The target was a two-component system response regulator from an unclassified Bradyrhizobium.

Target sequence: MPLVFVVDDDTDVIVSLRFLLETEGFSVRTFRSADSLLNAITMDGADCLMIDHRMPGMRGVDLAGLLRERDIDTPIILIAGHPDTSIPAKAAAAGIRHVLVKPACRGRLSGHIWDAISSDSRAFAR

Starting minibinder sequence: DEEEEEEERGDRKTREALKRLVREILELAQDRENGKEVSKKTIRRLWRAFIRRFRRLGPREAEEFSDIIEELWELLID

In silico complex, binder last:
């Protein structure tokens, strides 16, 4: 089963998202801070990261950039509750192809995760 | 027999309460789509009431409610 790391400081959001992903057949680990994520992804790895853009201390796009600077190429899905015109440019700079912005009324979270994993051909490349 | 019936009655009450909460959540989501402001406090109240009862369900029964949990998740994110 794919392992998804979820980063968000809001407990209600984490619990709802974990349940959604587990119902879709994903294994989920949750993190409430950028530091705890950085330790876990370095030690254990994951198939996909779901990162909340608005976190205390560090924006999600900035965390994504830091991950790339450290040669962590795990597919990233950025979650943004509000439209922000600067997000597309910063996401592109961090190699983020998957940004979910409210409203995602036809949300198919599993589809987005599988697309992110499949777009990263590292597992299937020679 | 009586213990089995009471457990089944308890499960039915839980499912009925969840269905009422689903109706409330869907009305709230519709209000937001129609441009009405929906308070974060109300969203969290409904979510916490829902998850408290939802946790009593088995995995198969829980799948029935995945769409509503996604709606709540979307309502919760900023």
């Amino acid at each position: 089963m794919p392992l998804v790391f979820v980063v968000d400081d809001d407990t209600d959001v984490i619990v709802s998202l974990r349940f959604l992903l587990e119902t879709e057949g994903f294994s989920v680990r949750t993190f409430r801070s950028a530091d705890s994520l950085l330790n876990a992804i370095t030690m254990d790895g994951a198939d996909c990261l779901m990162i909340d853009h608005r976190m205390p201390g560090m924006r999600g796009v900035d965390l994504a950039g830091l991950l790339r600077e450290r040669d962590i190429d795990t597919p990233i899905i950025l979650i943004a509750g509000h439209p922000d015109t600067s997000i597309p440019a910063k996401a592109a700079a961090a190699g983020i192809r998957h940004v979910l912005v409210k409203p995602a009324c036809r949300g198919r979270l599993s589809g987005h995760i599988w697309d992110a994993i499949s777009s990263d051909s590292r597992a299937f490349a020679r | 027999d009586e213990e089995e019936e009471e457990e089944e009655r308890g499960d039915r009450k839980t499912r009925e309460a969840l269905k009422r909460l689903v109706r409330e959540i869907l009305e709230l989501a519709q209000d937001r789509e129609n441009g009405k402001e929906v308070s974060k406090k109300t969203i969290r109240r409904l979510w916490r009431a829902f998850i408290r009862r939802f946790r009593r369900l088995g995995p198969r029964e829980a799948e029935e409610f995945s769409d509503i949990i996604e709606e709540l998740w979307e309502l919760l994110i900023d």

None of these binders was made or assayed, so every structure and effect on binding is a prediction.

## Variant 1: F54H

F54H was inferior to the starting design by the score. Binder F54, in helix 2, had packed against target F19, whereas the variant could not be placed confidently. The more polar histidine probably suited this hydrophobic contact less well.

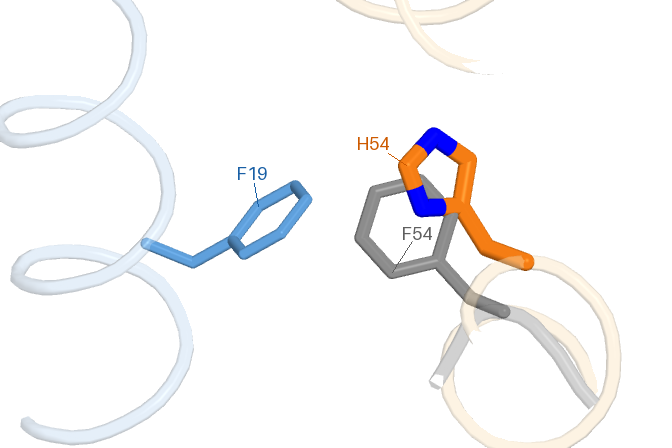
F54H beside target F19, with the old side chain in gray, the new one in orange and the target in blue. These views use one predicted model apiece and draw its polar contacts as dashes; the text goes by what most predictions agree on, which may be fewer bonds.

## Variant 2: W47R, E70L, W73A, L75Q

Together, W47R, E70L, W73A and L75Q proved inferior, with no reliable pose. Binder W47 had hydrogen-bonded to target D12 and touched V15 and S16. In helix 3, E70 had bonded to the backbone of target G107, W73 had covered S16, L17, L20, I79 and L109, and L75 had only grazed K102. Removing two large rings plausibly cost packing, although no substitution was isolated.

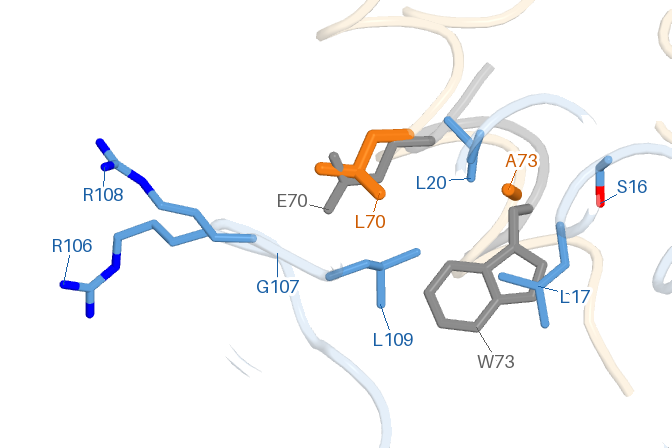
W73A and E70L, laid onto the parent's pose, near target L17, L20, G107 and L109.

## Variant 3: I77V

By the score, I77V was inferior. Binder I77, in the terminal loop, had rested on target V13, and the variant's placement was uncertain. Valine is one carbon shorter, suggesting that reach mattered here as well as hydrophobicity.

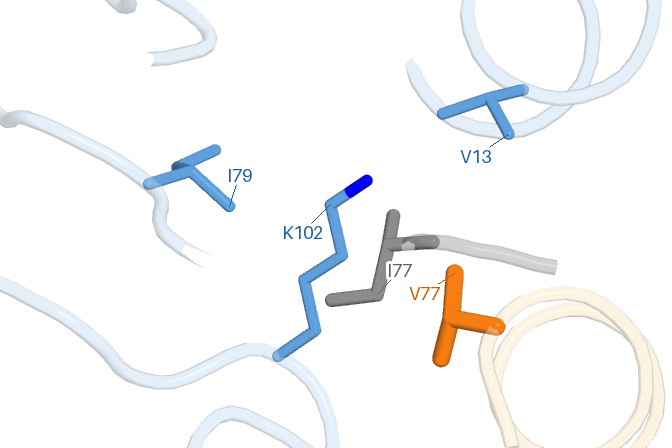
I77V near target V13, I79 and K102.

## Variant 4: E74W

E74W was superior by the score and became the parent. The glutamate in helix 3 had scarcely reached target K102 and C105. Tryptophan packed against both and L100, and formed a backbone hydrogen bond to K102, its broad ring apparently occupying underused surface. Elsewhere, binder R55 reached target F19, D67 paired with R108 and E70 bonded to the L109 backbone, while W73 lost S16 and L20.

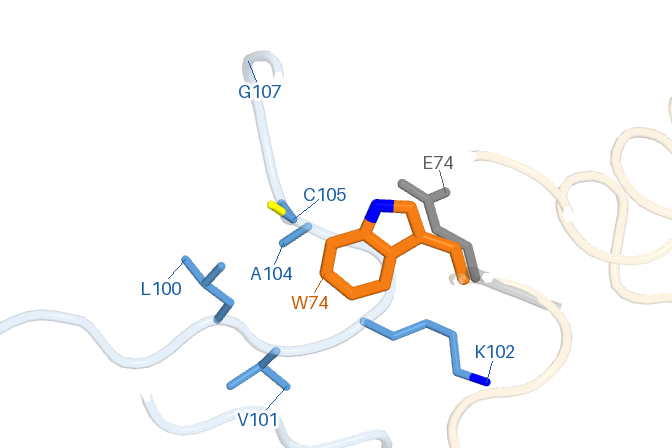
E74W near target L100, K102 and C105.

## Variant 5: S66T, E70R, L76H

The combination of S66T, E70R and L76H was far inferior and yielded no dependable pose. Binder S66 had made only glancing contacts, but E70 had bonded to the target L109 backbone, and L76 had packed on D12 and V13. Arginine may have been repelled by target R108, and histidine may have matched V13 poorly.

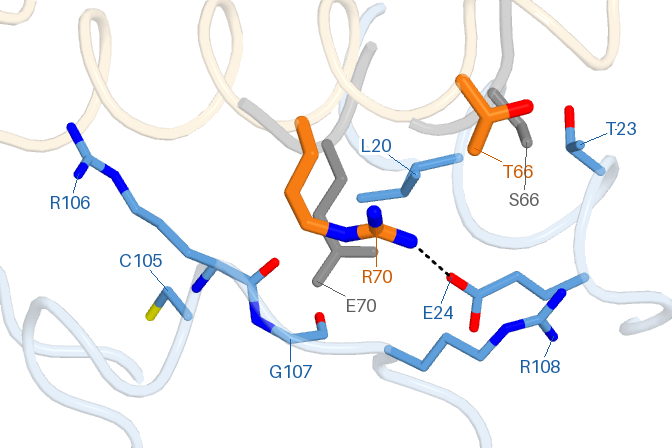
E70R and S66T near target L20, T23, E24 and R108.

## Variant 6: I51M, W73F, L76I, I77V

A variant carrying I51M, W73F, L76I and I77V was inferior to the parent. Binder M51 retained target F19, and F73 exchanged I79 for V13 and L20. Binder I76 lost target V13, while V77 barely reached V13 and I79 and lacked the backbone bond to K102. Looser packing at the binder's end was a plausible cause, consistent with I77V alone.

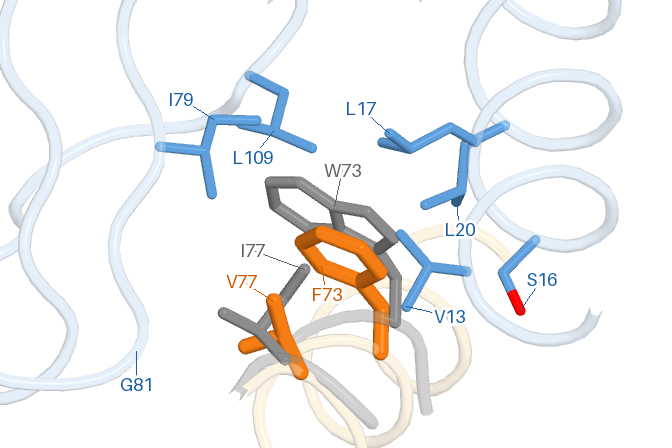
W73F and I77V near target V13, L17, I79 and L109.

## Variant 7: K19N, W47L, D67E

K19N, W47L and D67E gave a superior score, and all were retained. Binder position 19 made no stable contact either way. Leucine at 47 kept only target S16, and E67 lacked the former salt bridge to R108. However, binder R44 gained packing on target D12, I51 reached S16, and S66 hydrogen-bonded to R108. These gains may have outweighed the losses; W47 was evidently dispensable.

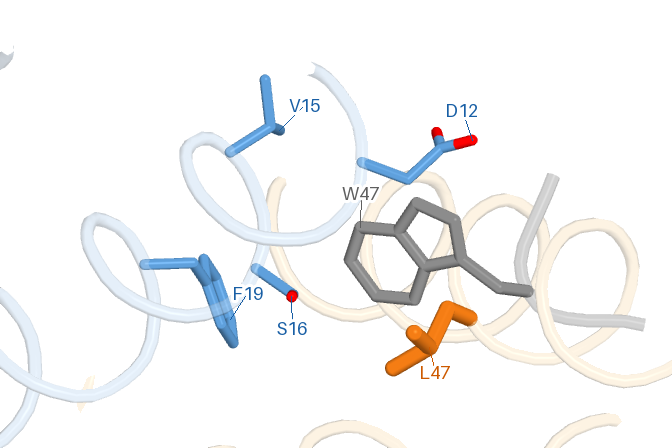
W47L near target D12, V15, S16 and F19.

## Variant 8: S66Y, I77D

With S66Y and I77D, the design was far inferior and could not be positioned reliably. Binder S66 had hydrogen-bonded to target R108, and I77 had packed on V13 and I79. A bulky ring at the first site or a charge against hydrophobic residues at the second could explain the decline.

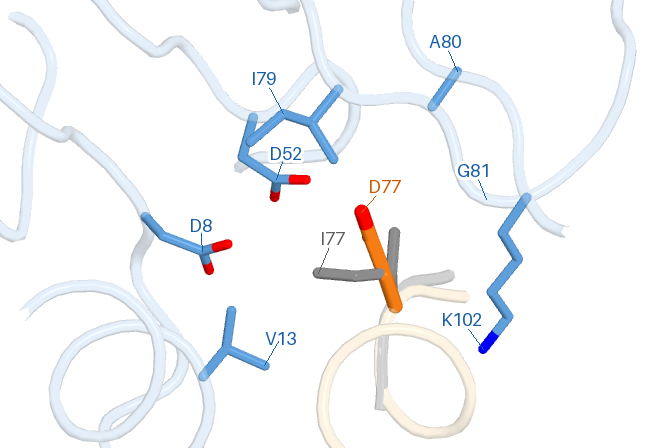
I77D near target D8, V13, I79 and K102.

## Variant 9: P59L

P59L was superior by the score and was carried forward. The proline in helix 3 had brushed target T23, whereas leucine made no persistent contact. The contacts did not explain the gain, although leucine generally favors helices more than proline does.

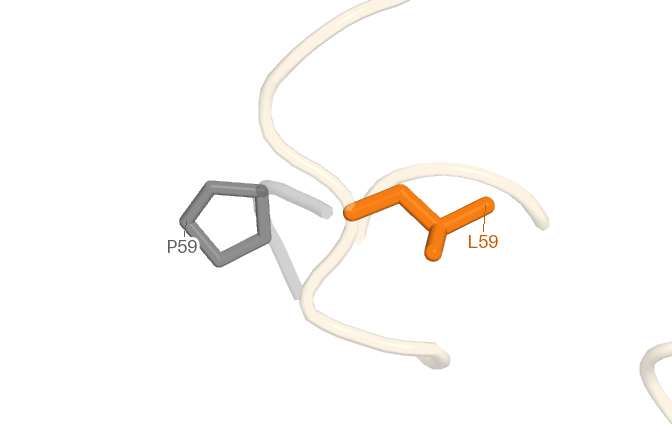
P59L, with the old binder laid onto the new pose and no target residue close enough to draw.

## Variant 10: R32D, R48K, F54L, I69F

R32D, R48K, F54L and I69F jointly produced a superior design, which became the parent. Binder position 32 still lacked steady contact, K48 preserved the salt bridge to target D12, and L54 stayed on F19. The larger F69 added target S16 to F19 and L20, and binder S66 gained a hydrogen bond to E24. Fuller coverage of the target helix may have helped, but credit could not be assigned.

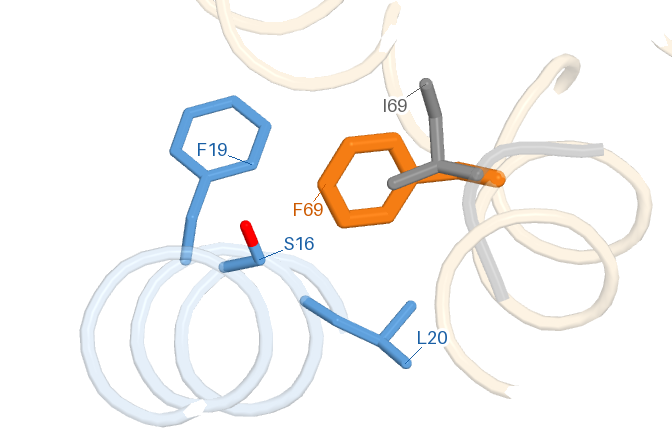
I69F near target S16, F19 and L20.

## Variant 11: K40M, R55I, S66W, L75I

The score placed K40M, R55I, S66W and L75I, taken together, far below the parent. Binder M40 removed a like-charge approach to target K102, while I55 kept F19 and I75 kept its backbone bond to K102. Binder W66 packed on target L20 and T23 but forfeited the hydrogen bonds to E24 and R108, perhaps the costliest change.

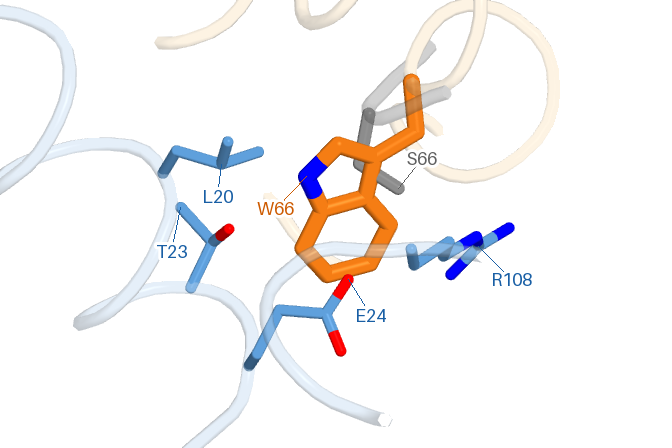
S66W near target L20, T23, E24 and R108.

## Variant 12: W73Y

W73Y alone was inferior by the score. Tyrosine still packed on target V13, L17 and L109, but lost S16 and the hydrogen bond to the V13 backbone. The salt bridge from binder K48 to target D12 also disappeared, though D32 gained one to K102. Tryptophan's larger ring and its NH donor probably fitted this site better.

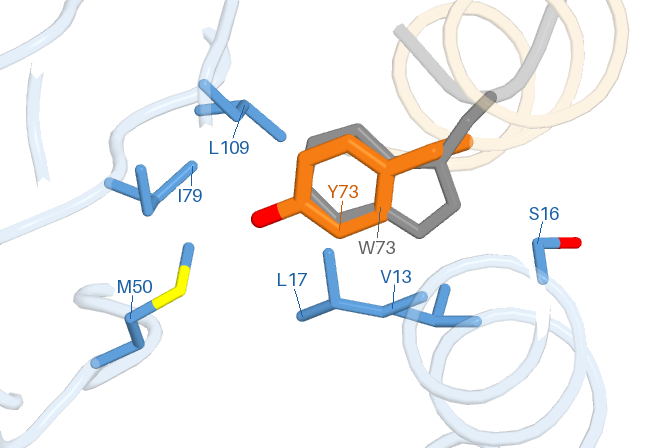
W73Y near target V13, S16, L17 and L109.

## Variant 13: I25V, E63R

The pair I25V and E63R was superior, and both were kept. Binder position 25, in helix 1, had no steady target contact before or after. In helix 3, R63 packed on target T23, which glutamate had barely reached. Arginine's length, and perhaps its charge near target E22 and E24, may have contributed.

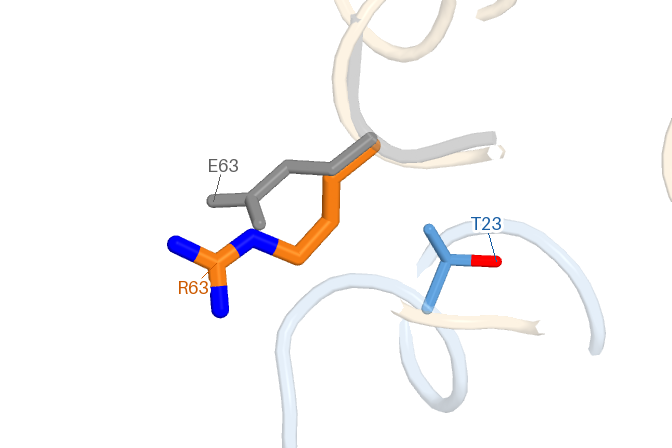
E63R beside target T23.

## Variant 14: K48L, E67L, E70P, D78E

Introducing K48L, E67L, E70P and D78E gave a far inferior variant with no trustworthy pose. Binder K48, E70 and D78 had formed salt bridges with target D12, R108 and R54, respectively, and E67 had packed on R108. The first two bridges were no longer possible, and proline probably distorted helix 3.

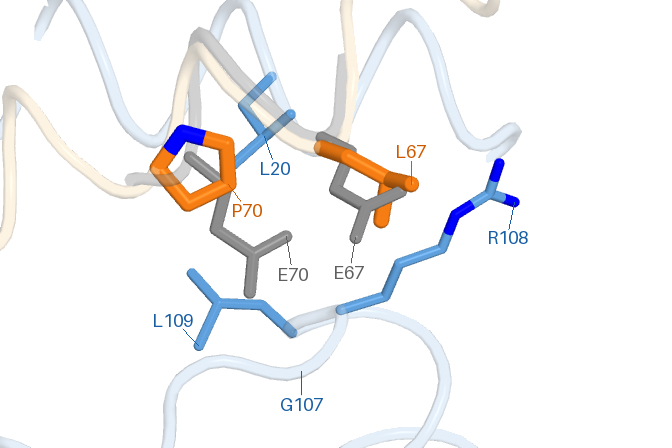
E70P and E67L near target L20, R108 and L109.

## Variant 15: I43V, R55K

I43V with R55K was about level by the score, so the parent was unchanged. Binder position 43 had no stable target contact, and K55 packed on target F19 as arginine had. Either long side chain seemed able to supply that contact.

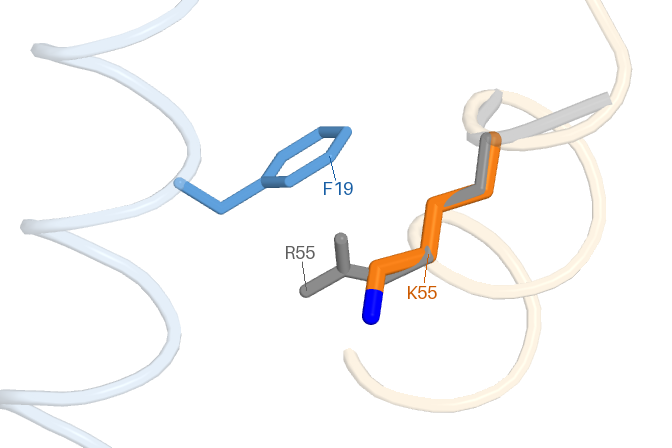
R55K beside target F19.

## Variant 16: L54F, L59V, E70T

L54F, L59V and E70T were collectively far inferior. Binder F54 retained target F19, and V59 packed on T23. Binder T70 kept only target L20, losing the salt bridge to R108 and the backbone bond from L109, while S66 lost E24 and F69 lost F19. The short, neutral threonine was the likeliest cause, though it was not tested alone.

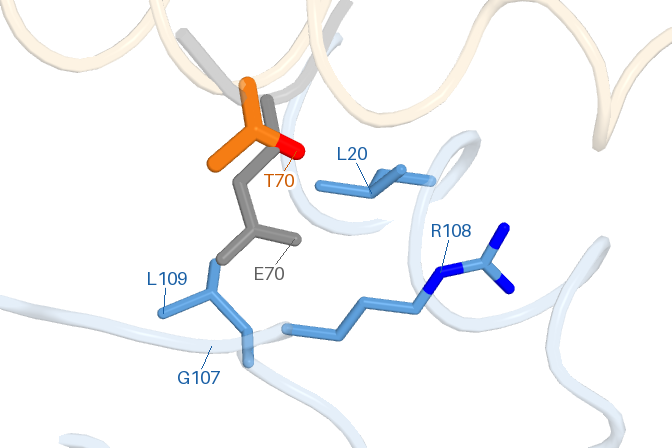
E70T near target L20, R108 and L109.

## What the target favored

Variant 13 was the best design, far superior to the start by the score and with a confidently predicted interface. It carried K19N, I25V, R32D, W47L, R48K, F54L, P59L, E63R, D67E, I69F and E74W.

Final sequence: DEEEEEEERGDRKTREALNRLVREVLELAQDDENGKEVSKKTIRRLLKAFIRRLRRLGLREAREFSEIFEELWWLLID

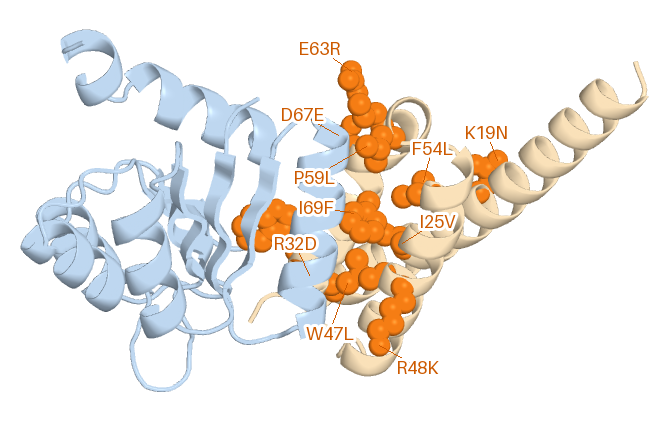
The final complex, with the target in pale blue, the binder in pale orange and substituted side chains as orange spheres.

The predictions favored a hydrophobic center supplied largely by binder helix 3. Single substitutions supported W73 against target V13, L17 and L109, W74 against L100 and K102, and I77 against V13. Binder F69, I51 and L54 covered target F19, where leucine or phenylalanine at 54 appeared preferable to histidine.

Around this center, the favored designs offered complementary polar groups: basic binder residues at 44 and 48 for target D10 and D12, S66 for E24 and R108, E70 for R108 and the L109 backbone, and D78 for target R54. Every replacement of S66 or E70 occurred in an inferior variant, although always alongside other substitutions. The predictions thus argued against smaller rings at binder position 73, shorter or charged residues at 77 and, more tentatively, bulk at 66 or loss of the glutamate at 70.